# Shaping a nanobody against a PRC-barrel protein

The target is a PRC-barrel domain-containing protein from Micrococcaceae.

Target sequence: MGSGEGTPIAYTALTKGTPVISRSGRRFGSVHRVVDDPAGNILHGIVVDTKEGHRFVGRDLILKMTTTQVQCSLSDDDVDVLPPVPRARRRFALRVPRRTAGTGL

Starting nanobody, numbered sequentially along the chain: QVQLVESGGGLVQAGDSLRLSCAASGRSFIFYDLGWFRQAPGKERERVASISPTGSRTDYADSVKGRFTISRDNAKRTLYLQMNTLKPEDTAVYYCAAENYYGDTYWGQGTQVTVSS

Computed backbone of the complex, before any changes:
Amino acid sequence: MGSGEGTPIAYTALTKGTPVISRSGRRFGSVHRVVDDPAGNILHGIVVDTKEGHRFVGRDLILKMTTTQVQCSLSDDDVDVLPPVPRARRRFALRVPRRTAGTGL
Amino acid sequence: QVQLVESGGGLVQAGDSLRLSCAASGRSFIFYDLGWFRQAPGKERERVASISPTGSRTDYADSVKGRFTISRDNAKRTLYLQMNTLKPEDTAVYYCAAENYYGDTYWGQGTQVTVSS
């Protein structure tokens, strides 16, 4: 009998269809795709297939990624108001650009 | 969309501490990156500090590192800036800002901080 949580993985090993769960453990969707920096190794978030359509979960709201699931830092009420998939990004005032040798995490 | 209202500014002496608050209204507070900016007379608005949706990542302008602490309380929909060891150079109007995943930025109206020697 193994753990139901699986083994921690990097986002580059995350597969389409992996269950996505809220903080309480309630499944609210499955991974559709990752959104990362084109240069790789910088995760921005994931697109989740939900019953309401595709929704975006930003990197900061992802608590764990494992071989069996993605757990998010969202309450069940927060899940109900997940934003749609972001469009091409405009200039951001609050984010610090990563210019060298860093990760997006 | 979100509305932001700053409070806690005032006149203090060098070396004092001050805590700014930013109350947010509207839905989906947890999804915003948040930050504090400031603008002194004759200068451009500059970023002071920023904080990610869960608070797991913060960043500070070099001029305030070690003296200022940004934090957020998602249950109260409130952003804070604890400012310790204030200097006359910190005198400015301080603005709360929220940014969504589309790059839209929402601003408060500002609160004045004046630090006298």

All structures and outcomes described here are computed predictions, and none has been measured.

## CDR3 and CDR2 contacts

The first mutant carries Tyr102Val in the binder's CDR3 and is predicted to bind worse. Tyrosine lies against target Pro84 and Pro86 and hydrogen-bonds to the Pro84 backbone. Valine keeps only Pro86, and binder Tyr101 loses contact with target Gly58. A short, nonpolar side chain probably serves this exposed backbone poorly.

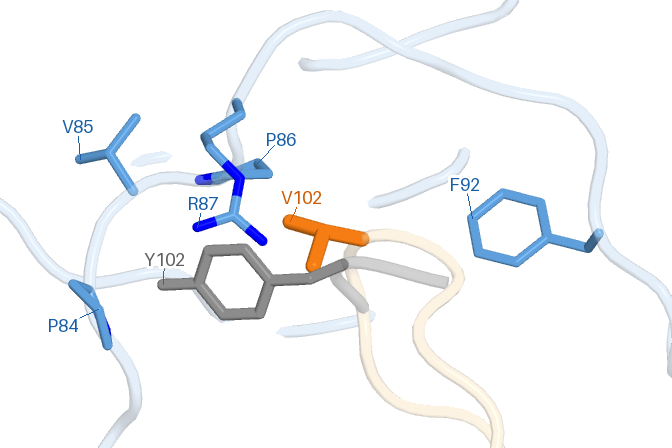
Tyr102Val, old side chain in gray and new in orange, with target Pro84, Pro86 and Arg87 in blue. These views use one predicted model apiece and draw its polar contacts as dashes; the text follows the consensus of the predictions, so the two can differ.

Gly55Asp in CDR2 also weakens the modelled interaction. Glycine just grazes target Asp60, and the mutant cannot be placed reliably. Repulsion between neighbouring carboxylates is a plausible cause.

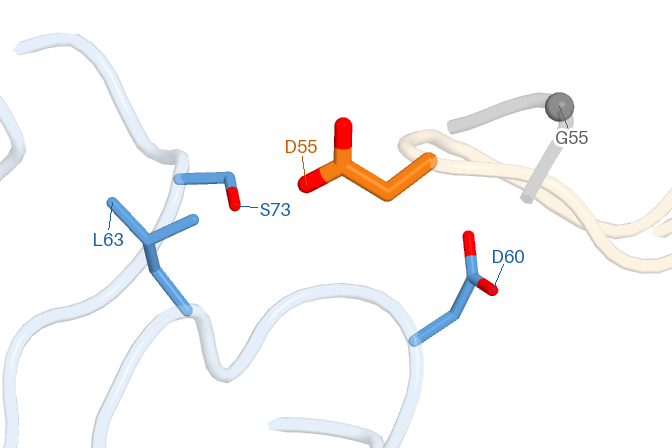
Gly55Asp laid onto the earlier pose, with target Asp60, Leu63 and Ser73.

Together, Arg57Ile and Asp59Tyr in CDR2 are predicted to destabilize the complex. Isoleucine removes a positive charge near target Arg98 but only brushes target Val96, while tyrosine loses the aspartate's faint contact with that valine. Binder Arg47 gains a hydrogen bond to the target Leu94 backbone, so the contacts leave the decline unexplained.

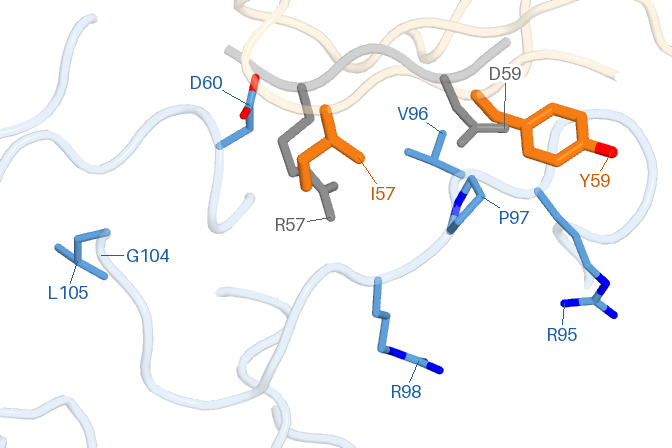
Arg57Ile and Asp59Tyr, with target Val96, Pro97 and Arg98.

Asp59Arg alone leaves predicted binding about the same. The aspartate hardly reaches target Val96 and arginine finds no lasting partner, which may be why reversing the charge matters so little. The starting design remains the running best.

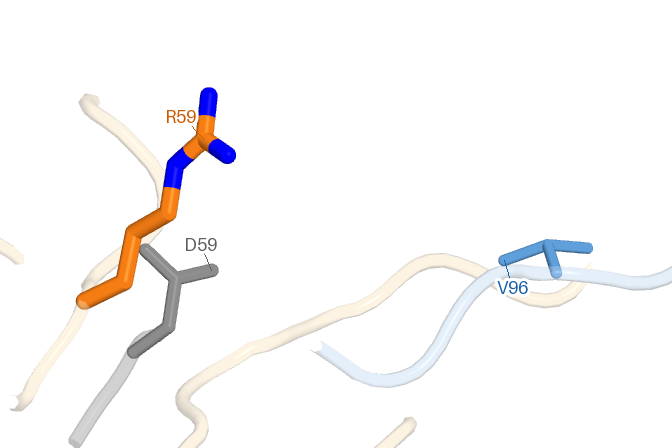
Asp59Arg, with target Val96.

## CDR1 and CDR3 along the target's helices and loop

With Phe31Trp in CDR1 and Asp104Asn in CDR3, the modelled interaction gets much weaker. Phe31 nestles among target Leu61, Leu74, Asp78, Val81, Leu82 and Pro83, and Asp104 forms a salt bridge with target Arg90. The mutant's position is uncertain, and either the bulkier ring or the lost charge could be responsible.

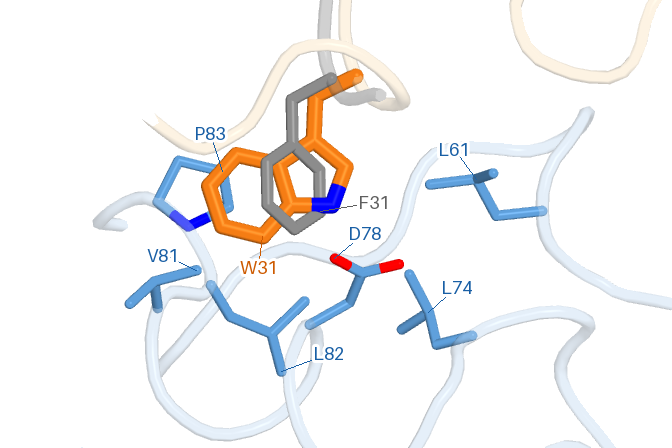
Phe31Trp, with target Leu61, Leu74, Val81 and Leu82.

Ile30Leu in CDR1, combined with Tyr102Val, is predicted to bind worse. Ile30 rests on target Leu61 and Asp78, but no dependable arrangement emerges for the mutant. Since Tyr102Val is unfavorable alone, this says little about leucine.

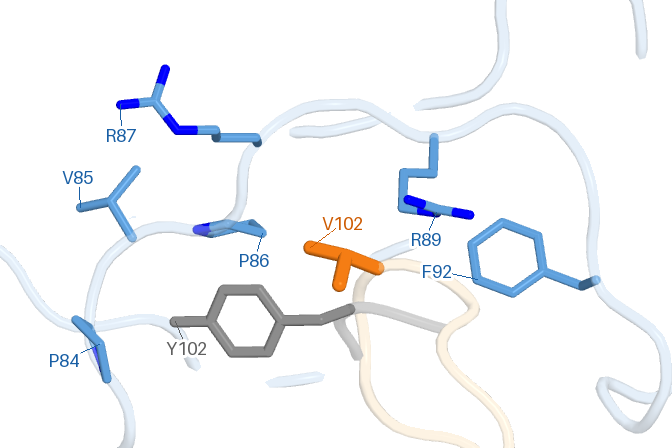
Tyr102Val, with target Pro84, Pro86 and Arg89.

Phe31His is predicted to stabilize the complex and becomes the running best. Histidine gives up packing against target Leu61 and Leu74, keeps Val81, Leu82 and Pro83, and hydrogen-bonds to the Asp78 backbone. Elsewhere, binder Arg27 gains a salt bridge with target Asp80, and binder Pro53 meets target Leu61. The site appears to suit a compact ring that can both pack and satisfy a backbone polar group.

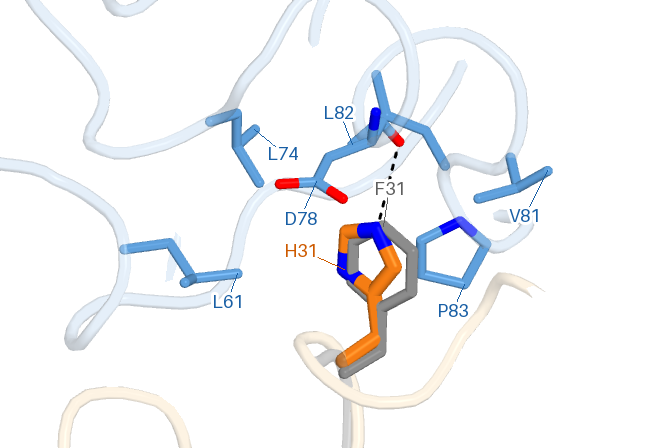
Phe31His, with target Asp78, Val81, Leu82 and Pro83.

The CDR3 replacements Ala98Trp and Asp104Gln make predicted binding far worse. Ala98 lightly touches target Leu94, and Asp104 has no steady partner in the running best. The mutant has no trustworthy pose. Tryptophan may overfill the alanine's space, although its effect is not isolated.

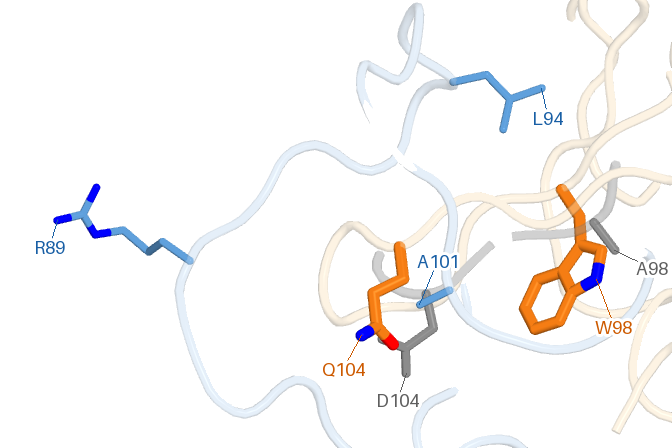
Ala98Trp and Asp104Gln, with target Arg89, Leu94 and Ala101.

## Around target Asp60 and the arginine-rich tail

Pro53Gln in CDR2 and Tyr102Asp in CDR3 strengthen the modelled interaction, and both are carried forward. Gln53 retains proline's contacts with target Asp60 and Leu61 and adds a hydrogen bond from its backbone to Asp60, which proline, lacking an amide hydrogen, cannot donate. Tyr102, by now lying on target Pro86 and Arg87 and bonding to the Val85 backbone, yields to an aspartate that keeps Pro86 and bonds to the Arg87 backbone.

Binder Ile30 also reaches target Leu74 and binder Arg47 reaches target Leu94, though binder Arg57 nears the like charge of target Arg59. Neither replacement can be credited alone.

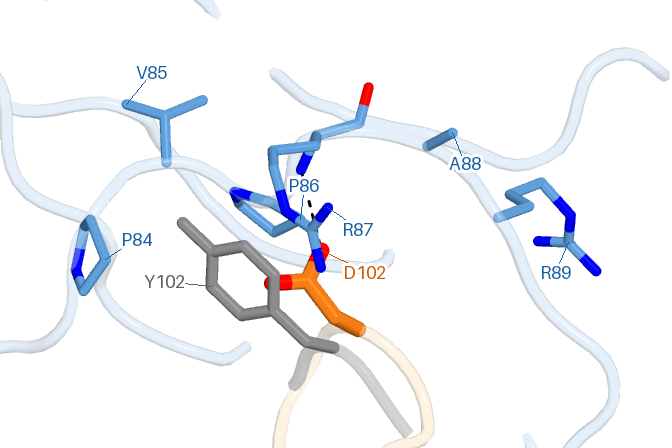
Tyr102Asp, with target Val85, Pro86 and Arg87.

Ser28Ala in CDR1 with Thr105Val in CDR3 makes no appreciable difference to predicted binding, and the pair is not kept. Both positions stay peripheral: 28 skims target Val81, and 105 skims target Ala93, with valine also brushing Leu94.

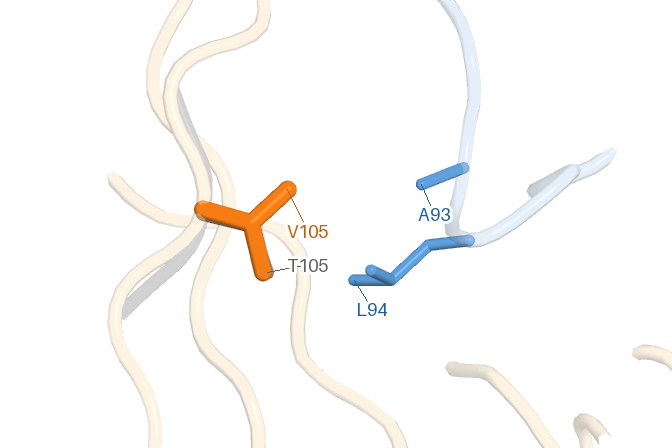
Thr105Val, with target Ala93 and Leu94.

Ser52Asp with Asp102Asn is predicted to destabilize the complex severely. Ser52 in CDR2 hydrogen-bonds to target Asp60, and Asp102 engages target Pro86 and Arg87; the new contacts cannot be assigned with confidence. Facing Asp60 with an acid in place of a hydroxyl is a likely problem, but neutralizing position 102 may contribute.

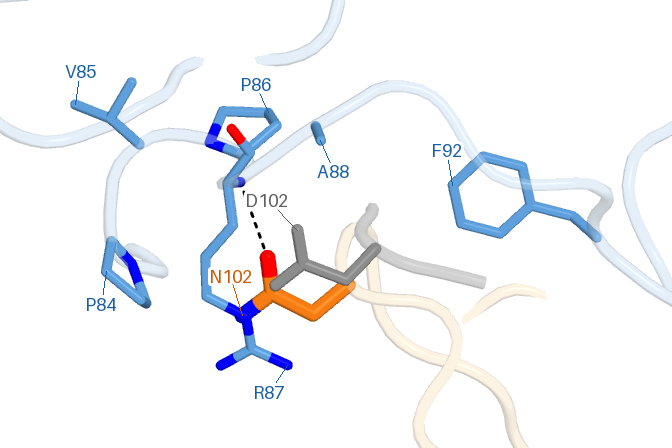
Asp102Asn, with target Pro86, Arg87 and Ala88.

The CDR1 mutant with Ser28Ala and Asp33Ala is predicted to bind better and becomes the running best. Position 28 still only grazes target Val81. Asp33 at this stage contacts target Val96 and forms a salt bridge with Arg98, whereas alanine scarcely touches Leu94 and Val96. Binder Gln53 also loses packing against target Asp60, and binder Tyr101 loses a hydrogen bond to the target Gly58 backbone.

These losses do not explain the gain. Alanine might avoid the cost of partly burying a charge, but Asp33Ala is not tested alone.

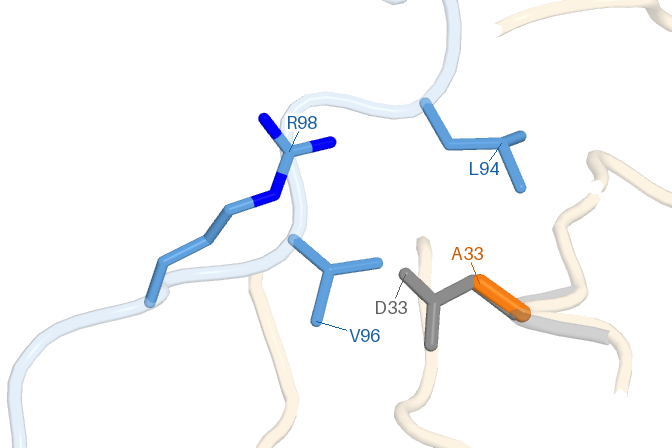
Asp33Ala, with target Leu94, Val96 and Arg98.

## The patch around target Leu74

The modelled interaction gets far weaker with Ile30Thr and Asp59Gly. Isoleucine covers target Leu61, Leu74 and Asp78, while threonine contacts only Asp78, adding a hydrogen bond. Glycine loses the contact that binder Asp59 now makes with target Pro97. The new bond apparently cannot offset the packing lost across the two sites.

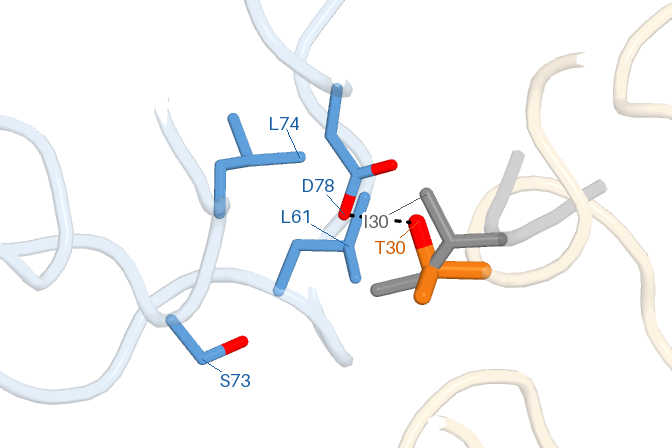
Ile30Thr, with target Leu61, Leu74 and Asp78.

His31Asp is predicted to bind much worse. Histidine sits against target Leu74, Val81, Leu82 and Pro83 and bonds to the Asp78 backbone, while the mutant settles into no reliable position. Aspartate lacks both the ring and the side-chain donor, and its charge probably fits poorly among hydrophobic residues beside another acid.

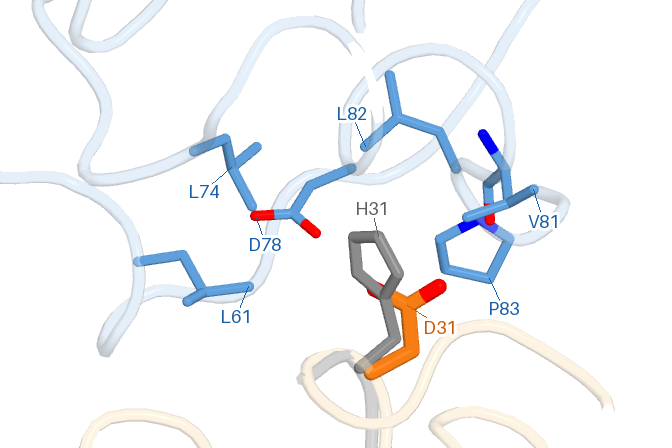
His31Asp laid onto the earlier pose, with target Leu74, Asp78 and Val81.

## CDR3 against the target's strand and loop

Glu99Leu greatly destabilizes the predicted complex. Glutamate lies along target Phe92 and Leu94 and hydrogen-bonds to the backbone of Ala93 and Leu94. Leucine's side chain cannot make those bonds, and it meets target Leu105 in a shifted pose. Binder Arg57 gains a salt bridge with target Asp60, but binder Arg27 loses target Asp80, and binder Ile30 leaves target Leu61 and Leu74. Glu99 thus seems to hold the interface in register.

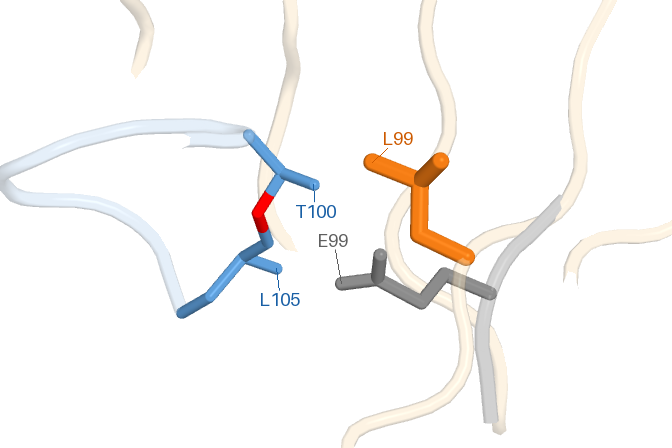
Glu99Leu, with the old binder laid onto the new pose and target Thr100 and Leu105.

Predicted binding is also far worse with Tyr101Phe and Asp104Phe. Tyr101 contacts target Phe56, Gly58, Pro83 and Pro86. As the binder shifts, Phe101 touches target Phe56, Val85 and Pro86 and bonds through its backbone to Arg98. Position 104 trades its current salt bridge with target Arg89 for a glancing contact with target Gly102, and binder Arg27 and Ile30 lose the same partners as before. The missing hydroxyl, the missing charge or both may matter.

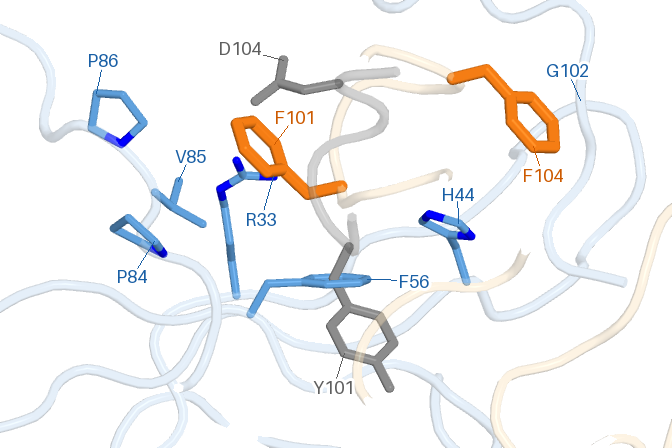
Tyr101Phe and Asp104Phe, with the old binder laid onto the new pose and target Phe56, Val85, Pro86 and Gly102.

Asp102Ile with Gly103Asp sharply weakens the modelled interaction. The binder docks differently, with Ile102 against target Phe56 and Val85 in place of the aspartate's Pro86 contact and Arg87 backbone bond. Gly103 brushes target Arg91 and Phe92, whereas Asp103 has no consistent partner. Losing either the polar contact or glycine's flexibility could unsettle the loop.

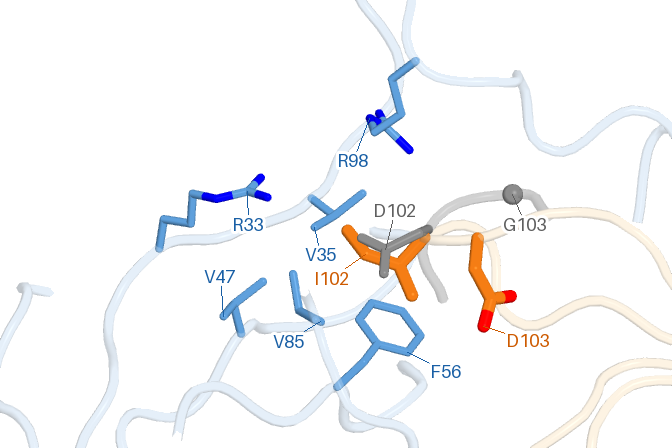
Asp102Ile and Gly103Asp, with the old binder laid onto the new pose and target Phe56, Val85 and Arg98.

## The whole interface

The overall best design carries Ser28Ala, Phe31His, Asp33Ala, Pro53Gln and Tyr102Asp. It is predicted to bind far better than the start, with a confidently modelled interface.

Final sequence: QVQLVESGGGLVQAGDSLRLSCAASGRAFIHYALGWFRQAPGKERERVASISQTGSRTDYADSVKGRFTISRDNAKRTLYLQMNTLKPEDTAVYYCAAENYDGDTYWGQGTQVTVSS

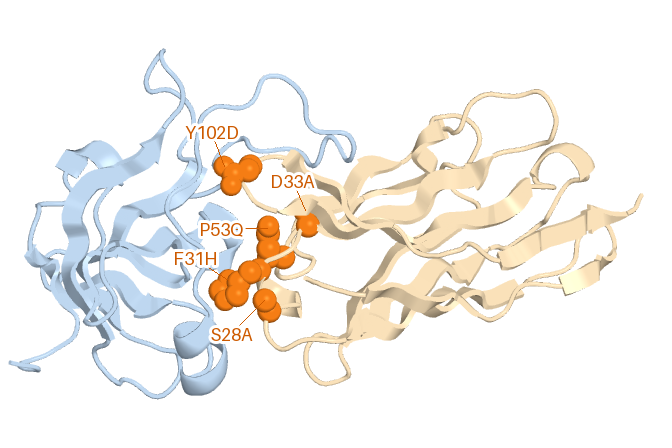
The final complex, target in pale blue and binder in pale orange, with side chains that differ from the start as orange spheres.

In CDR1, the predictions favor a hydrophobic side chain at 30 against target Leu61 and Leu74, and histidine at 31 for packing and a backbone hydrogen bond. Binder Arg27 pairs with target Asp80. In CDR2, they favor neutral donors around target Asp60, supplied by binder Ser52, Thr54, Ser56 and the Gln53 backbone.

Along the target's loop, binder Phe37, Arg47 and Ser50 gather around target Leu94, while binder Glu99 provides an acceptor for its backbone. The favored CDR3 also has tyrosine at 101 against target Phe56, a hydrogen-bonding residue at 102 and an acid at 104 near the target's arginines.

The predictions argue against acids at binder positions 31 and 55, and against aliphatic residues at 99 and 102. Less certainly, since the replacements come in pairs, they disfavor acids at 33 and 52, a polar residue at 30, and tryptophan at 31 or 98.